# Binder edits against a Eubacteriales UPF0033 domain-containing protein

Target, a UPF0033 domain-containing protein from Eubacteriales: MEVKDLDCLYEPCPIPLVRASQELKKMKTGDIVVLHSDQSCIGVMAEEWAKQNNYEIKVIEVDNGEWEVYIQK

Starting minibinder: SPEAARAAARRKVKGLIKDVIEVAAEGKSPLAAASYRSAKRTQKIVDDNPDIPLDDNLDMITFLQIILRRLKSELAQ

Folding the sequences together gives this model.
Amino acid sequence: MEVKDLDCLYEPCPIPLVRASQELKKMKTGDIVVLHSDQSCIGVMAEEWAKQNNYEIKVIEVDNGEWEVYIQK
Amino acid sequence: SPEAARAAARRKVKGLIKDVIEVAAEGKSPLAAASYRSAKRTQKIVDDNPDIPLDDNLDMITFLQIILRRLKSELAQ
Repeated sequence: MEVKDLDCLYEPCPIPLVRASQELKKMKTGDIVVLHSDQSCIGVMAEEWAKQNNYEIKVIEVDNGEWEVYIQK
Repeated sequence: SPEAARAAARRKVKGLIKDVIEVAAEGKSPLAAASYRSAKRTQKIVDDNPDIPLDDNLDMITFLQIILRRLKSELAQ
């Protein structure tokens, strides 16, 4: 199982998920991408997208205004 | 043709960004405020990068449609 961390601080909302999508295409079933974002819109986009692709997802606020989004292929 | 598909997807991305900006500007929620700021910044990134690949544009279409639907739903309440 591979875990890939993406530092997406200060990136506007669709950009971190475009990056995550590109990484997941290169990864195996069961591998995980972790997004680090400070954009509060990120969870709404990520949750619906993960549902559309049957990815497992967890969104955790790790500090005020910072989120970690775990997406498993 | 592949070039035509990329150009069409790019035009759709630009249109969706504009739609998000317009709908988010009407909203009063934290999500609307965040979406407005993010869409304005994304607009600049897309305008400054004419060679964004088709696959990235298709992904952006998906993400922009998600937030646009959510913002419209908030306004309807």

Every structure and binding outcome here is computed rather than measured.

## Design 1: D59S

The complex bearing D59S is predicted to be about as tight as the starting one. On binder helix 3, Asp59 hydrogen-bonds to target Ser21 and forms a salt bridge with Lys25. Serine gives up both and rests against target Val18. New packing by binder Met60, Phe63 and Ile66 may compensate. The starting sequence remains the working design.

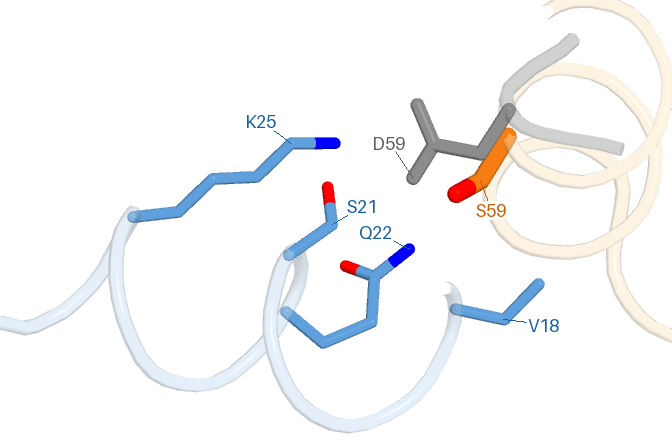
D59S, with the old side chain in gray, the new one in orange, and target Val18, Ser21, Gln22 and Lys25 in blue. Each close-up shows one of several predicted models, with close polar atoms joined by dashes; the description keeps to bonds found in a majority of the models.

## Design 2: D59Y and R70L

The D59Y/R70L mutant is expected to bind far less avidly than the working design. These helix 3 edits remove the carboxylate that pairs with target Lys25 and the arginine lying against target Val44. The mutant cannot be placed reliably on the target, so its contacts are unknown and neither edit can be singled out. Both are dropped.

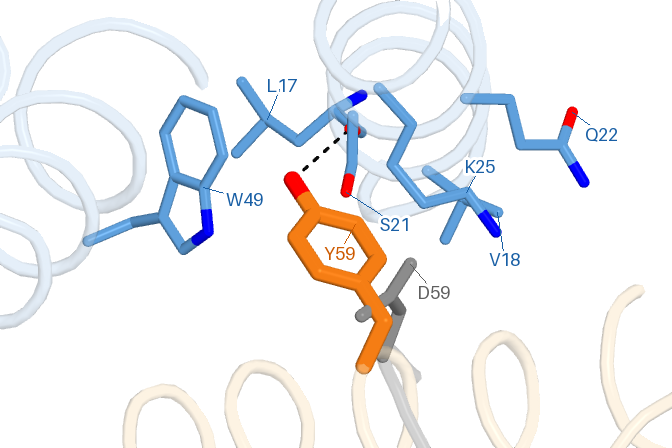
D59Y among target Leu17, Val18, Ser21, Gln22, Lys25 and Trp49.

## Design 3: D56E

Scored D56E. Verdict: a large predicted gain. Asp56, on binder helix 3, touches target Val18 and hydrogen-bonds to Gln22. Glutamate loses that bond but packs against both residues. Its extra methylene suggests that reach and surface coverage matter more here than the hydrogen bond. D56E enters the working design.

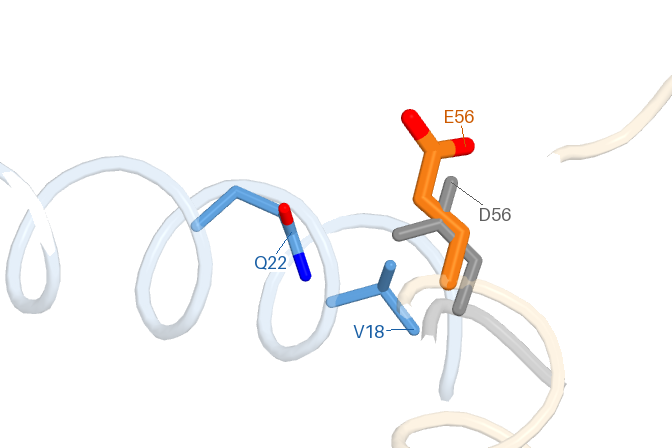
D56E beside target Val18 and Gln22.

## Design 4: A34F and T62W

Together, A34F and T62W appear strongly detrimental to predicted binding. On binder helix 2, Phe34 adds target Gln39 to alanine's contact with Cys41. On helix 3, Trp62 presses against target Trp49 and Gln52, which threonine only grazes. Although other contacts also form, binder Leu31 leaves target Cys41 and Val44, and binder Ser38 leaves target Pro12. The added bulk may unseat helix 2. Neither edit is kept.

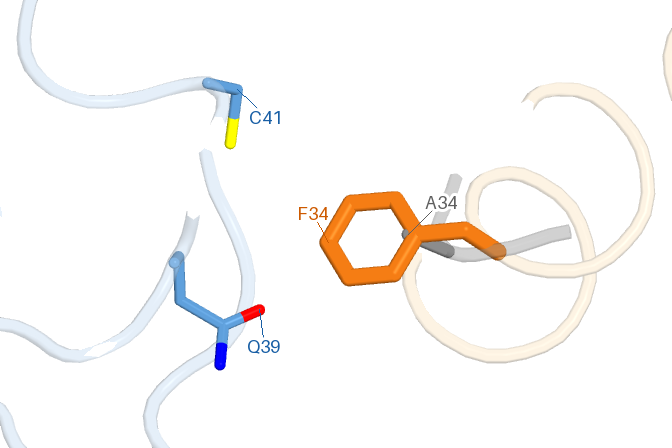
A34F near target Gln39 and Cys41, with the previous binder superposed on the new pose.

## Design 5: R41E and E56W

After R41E and E56W, the binder is predicted to bind tighter. On binder helix 2, Glu41 stays against target Pro12 but lacks arginine's hydrogen bonds to Gln39 and the Tyr10 backbone. The broad ring of binder Trp56 covers target Ile15 and Arg19 as well as Val18 and Gln22, while binder Met60 gains target Pro14 and Ile15. The wider packing plausibly helps, though this pair alone cannot apportion credit. Both edits join the working design.

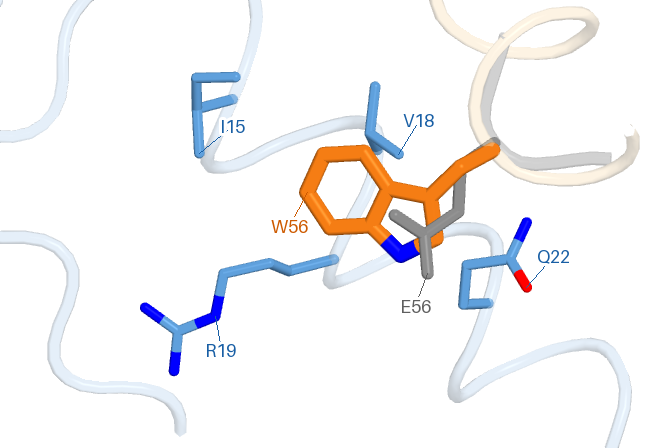
E56W with target Ile15, Val18, Arg19 and Gln22.

## Design 6: E41L and I66Q

The modelled complex bearing E41L and I66Q is far looser than with the working design. Both positions keep their target partners: Pro12 for residue 41, and Glu48 and Trp49 for residue 66 on helix 3. However, binder Leu31 loses target Val44, and binder Ser38 loses its hydrogen bond to the target Cys13 backbone. A polar amide may suit the Trp49 ring less well than isoleucine does, but either edit could contribute. Both are set aside.

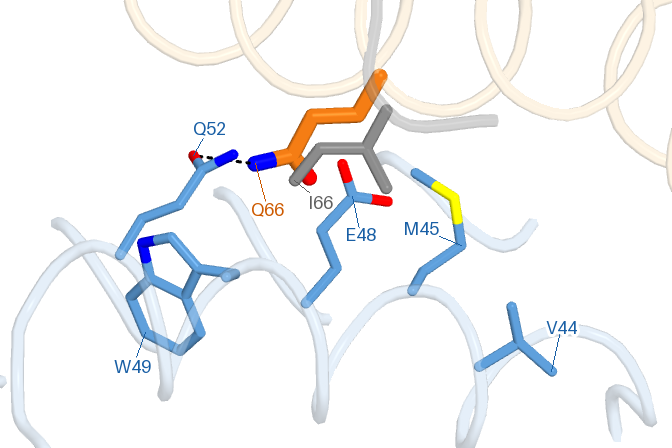
I66Q near target Val44, Met45, Glu48, Trp49 and Gln52.

## Design 7: E41F and L64Y

The E41F/L64Y mutant is expected to bind less avidly than the working design. Binder Phe41 touches target Pro12, as glutamate does. On helix 3, Tyr64 retains leucine's contact with target Pro14 and adds a hydrogen bond to the Cys13 backbone. Binder Thr42, Met60 and Phe63 each shed packing, which may outweigh both that bond and a new salt bridge from binder Arg69 to target Glu48. The working design stands.

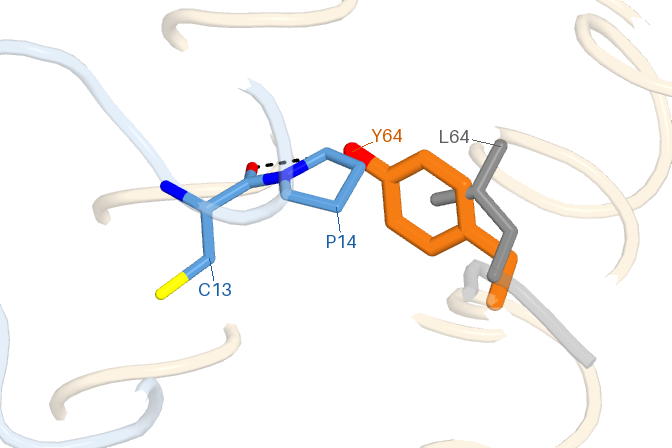
L64Y beside target Cys13 and Pro14.

## Design 8: S38G and T62V

Scored S38G with T62V. Verdict: a predicted loss. Ser38, on binder helix 2, sits against target Pro12 and Cys13 and hydrogen-bonds to Gln39 and the Cys13 backbone. Glycine loses these bonds, hardly reaches the loop and generally destabilizes helices. Binder Val62, like threonine, only skims target Trp49 and Gln52. S38G therefore seems the likelier cause, although it is not isolated. Neither edit is retained.

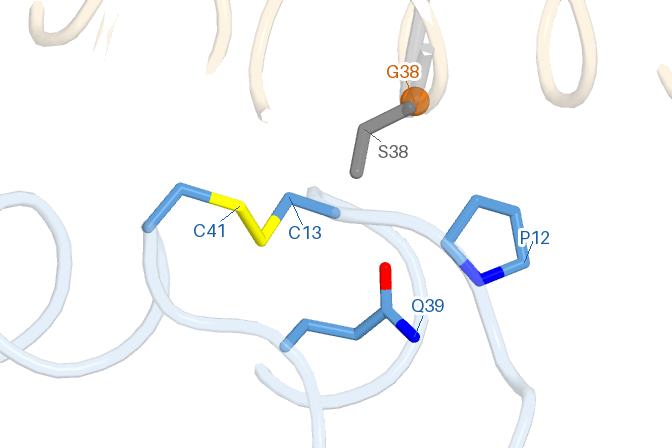
S38G with target Pro12, Cys13, Gln39 and Cys41.

## Design 9: S38N and F63W

S38N with F63W appears highly detrimental to computed binding. Binder Asn38 preserves serine's contacts and adds target Cys41, which binder Ala34 loses. On helix 3, Phe63 lies among target Pro14, Leu17, Val18, Ser21 and Trp49. Tryptophan also reaches target Met45 and Ala46, and hydrogen-bonds to Ser21 and the Leu17 backbone. These richer contacts do not explain the loss. Both edits are discarded.

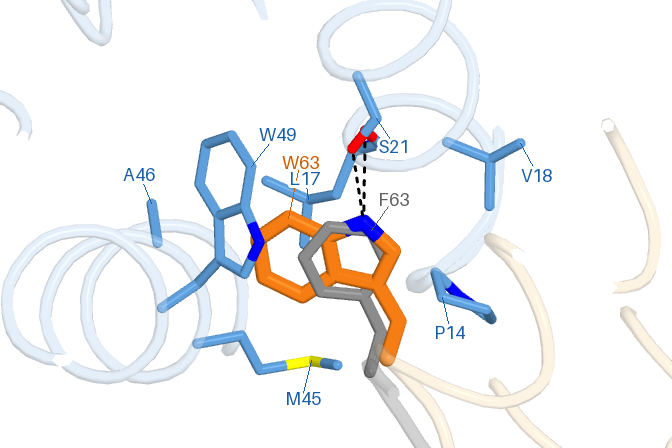
F63W among target Pro14, Leu17, Val18, Ser21, Met45, Ala46 and Trp49.

## Design 10: F63N

After F63N, the binder is predicted to bind much more loosely. Binder Phe63 occupies a largely hydrophobic site around target Leu17, Val18 and Trp49. The asparagine variant has no dependable pose, presumably because a small polar amide cannot replace the ring as an anchor. The working design keeps phenylalanine.

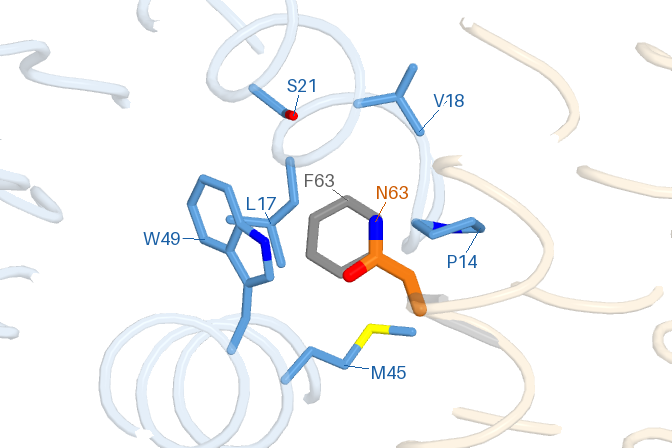
F63N superposed on the earlier design's pose, with target Pro14, Leu17, Val18, Ser21, Met45 and Trp49.

## Design 11: E41R

The complex bearing E41R is predicted to be about as tight as with the working design. Binder Arg41 keeps the contact with target Pro12 and regains the hydrogen bond to the Tyr10 backbone, while binder Ala34 loses target Cys41. Either charge seems acceptable at position 41, which points to E56W as the source of the gain in design 5. Glu41 stays in the working design.

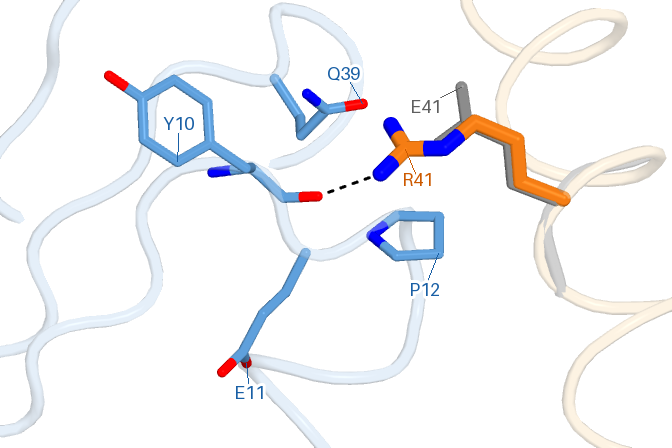
E41R near target Tyr10, Glu11, Pro12 and Gln39.

## Design 12: T62F and L64Y

The T62F/L64Y mutant is expected to bind less avidly than the working design. Binder Phe62 engages target Trp49 and Gln52 more fully than threonine does, and binder Tyr64 again touches target Pro14 and bonds to the Cys13 backbone. As in design 7, binder Thr42 and Met60 lose target Pro14 and Ile15, respectively. The repetition suggests that tyrosine crowds its neighbors, though neither design tests it alone. Both edits are dropped.

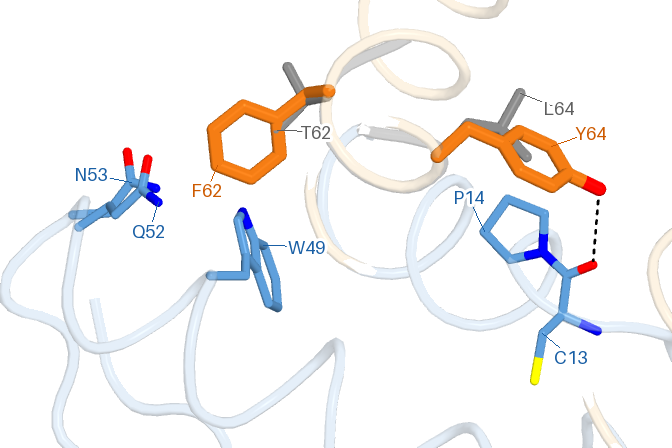
T62F and L64Y with target Cys13, Pro14, Trp49, Gln52 and Asn53.

## Design 13: I45Q and I66V

Scored I45Q with I66V. Verdict: a large predicted loss. On binder helix 2, Gln45 still meets target Pro12, but brings a polar group to a nonpolar ring. Binder Val66, one carbon smaller than isoleucine, keeps target Glu48 and loses Trp49. Either change could weaken hydrophobic packing, and a new salt bridge between binder Arg70 and target Glu48 does not rescue the pair. The working design is unchanged.

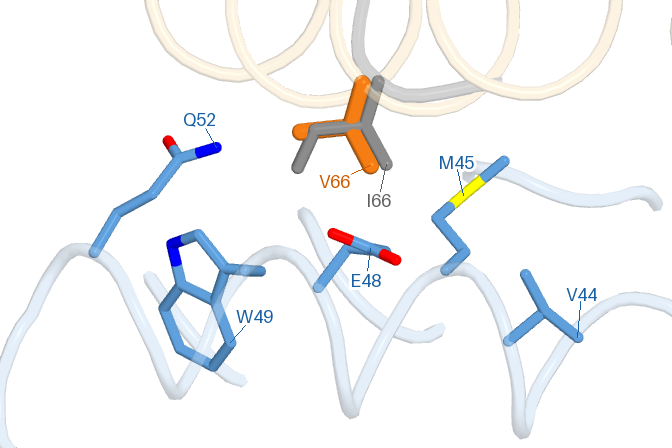
I66V beside target Val44, Met45, Glu48, Trp49 and Gln52.

## Design 14: I66T

I66T appears strongly detrimental to predicted binding. Like valine, binder Thr66 touches target Glu48 but falls short of Trp49, and this time the edit stands alone. Glutamine reaches Trp49 in design 6, yet that variant also fares poorly, so position 66 probably needs both length and nonpolar character. Ile66 is retained.

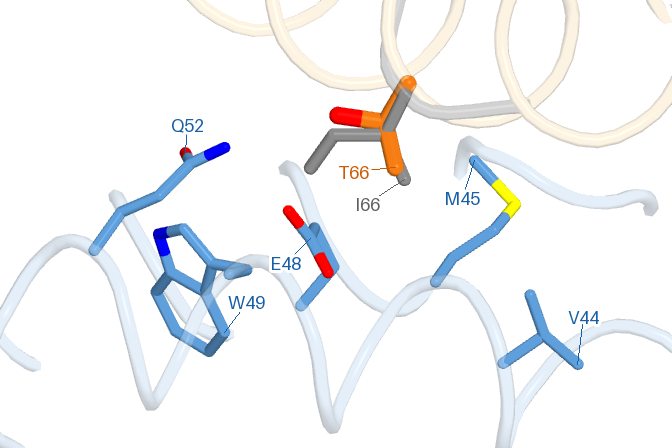
I66T with target Val44, Met45, Glu48, Trp49 and Gln52.

## Design 15: W56D

After W56D, the binder is expected to bind more loosely. Aspartate keeps target Val18 and restores the hydrogen bond to Gln22, but gives up tryptophan's contacts with Ile15 and Arg19. Binder Met60 also loses target Pro14 and Ile15, and binder Phe63 loses target Ser21. This supports the inference that broad packing at position 56 is worth more than the polar bond. Trp56 stays.

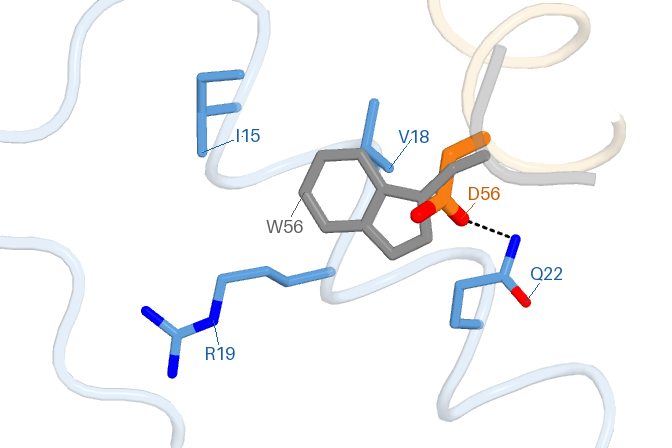
W56D near target Ile15, Val18, Arg19 and Gln22.

## Design 16: E41R and I67L

The modelled complex bearing E41R and I67L is tighter than with the working design. Binder Arg41 again bonds to the target Tyr10 backbone. On helix 3, Leu67 rests on target Met45, as isoleucine does. The surrounding packing shifts: binder Ile45 gains target Ile15 and binder Ile66 gains target Met45, while binder Ala34, Thr42 and Met60 give up some contact.

Because E41R alone is neutral in design 11, I67L likely supplies the gain, at least alongside Arg41. Leucine branches farther from the backbone, which may let the helix settle differently. Both edits enter the working design.

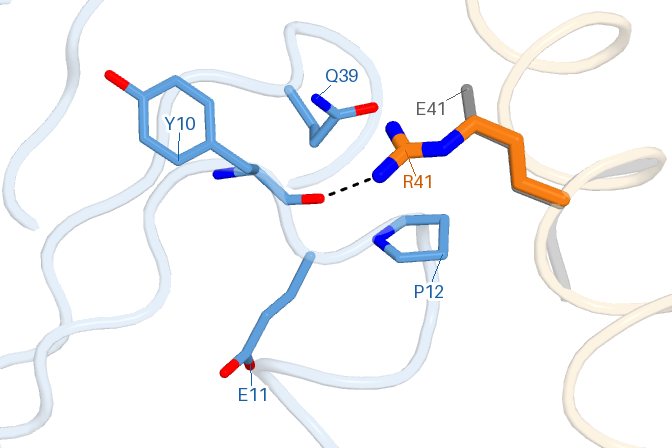
E41R with target Tyr10, Glu11, Pro12 and Gln39.

## Design 17: A34K and I66N

The A34K/I66N mutant is predicted to bind far less avidly than the working design. The binder takes a different pose, with its Lys34 against target Tyr10, whereas alanine only brushes Ser40 and Cys41. Binder Asn66 holds no consistent contact in place of isoleucine's packing on target Met45, Glu48 and Trp49. This fits the sensitivity of position 66, though the lysine may contribute. Neither edit is kept.

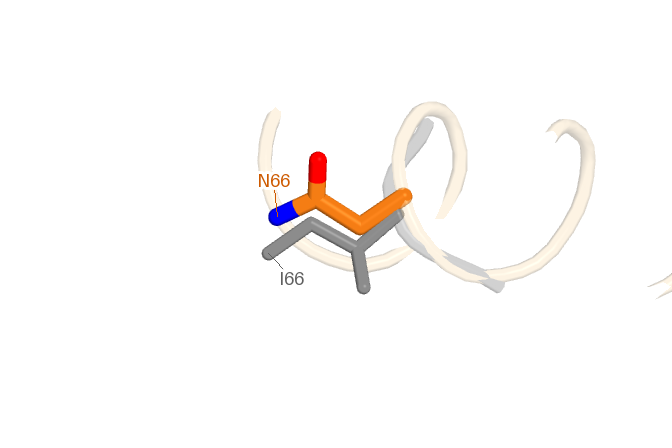
I66N, with the previous binder superposed on the new pose.

## What the target wants from a binder

Design 16 ranks best overall, with predicted binding far better than the start. Its net edits are D56W and I67L.

Final sequence: SPEAARAAARRKVKGLIKDVIEVAAEGKSPLAAASYRSAKRTQKIVDDNPDIPLDWNLDMITFLQILLRRLKSELAQ

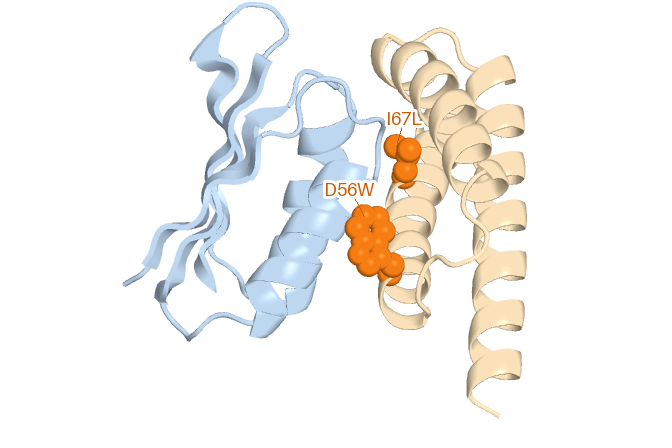
The whole final complex, with the target in pale blue, the binder in pale orange, and the changed side chains, Trp56 and Leu67, as orange spheres.

The predictions favor a hydrophobic face on binder helix 3, fitted closely to the target's helices. Position 56 does best with tryptophan, spanning target Ile15, Val18, Arg19 and Gln22. Position 63 favors phenylalanine in the site around target Leu17 and Trp49. Position 66 favors isoleucine, nonpolar and long enough to reach target Trp49, and position 67 favors leucine against target Met45. Binder Met60 and Leu64 cover target Pro14.

On helix 2, the favored designs keep a small hydrogen-bonding Ser38 against target Gln39 and the Cys13 backbone. Nonpolar residues flank it, with binder Leu31 on target Cys41 and Val44, and binder Ile45 on target Pro12 and Ile15. The charged contacts tested singly look more flexible: binder position 41 accepts arginine or glutamate, and position 59 on helix 3 accepts aspartate or serine.

The predictions argue most clearly against small polar residues at binder positions 56, 63 and 66. Paired edits also suggest caution with large side chains at 34 and 62, tyrosine at 59 or 64, tryptophan at 63, and replacing Ser38, Ile45 or Arg70. Several poorer designs add hydrogen bonds or salt bridges, so the computed outcomes favor preserving the fit of both helices over accumulating contacts.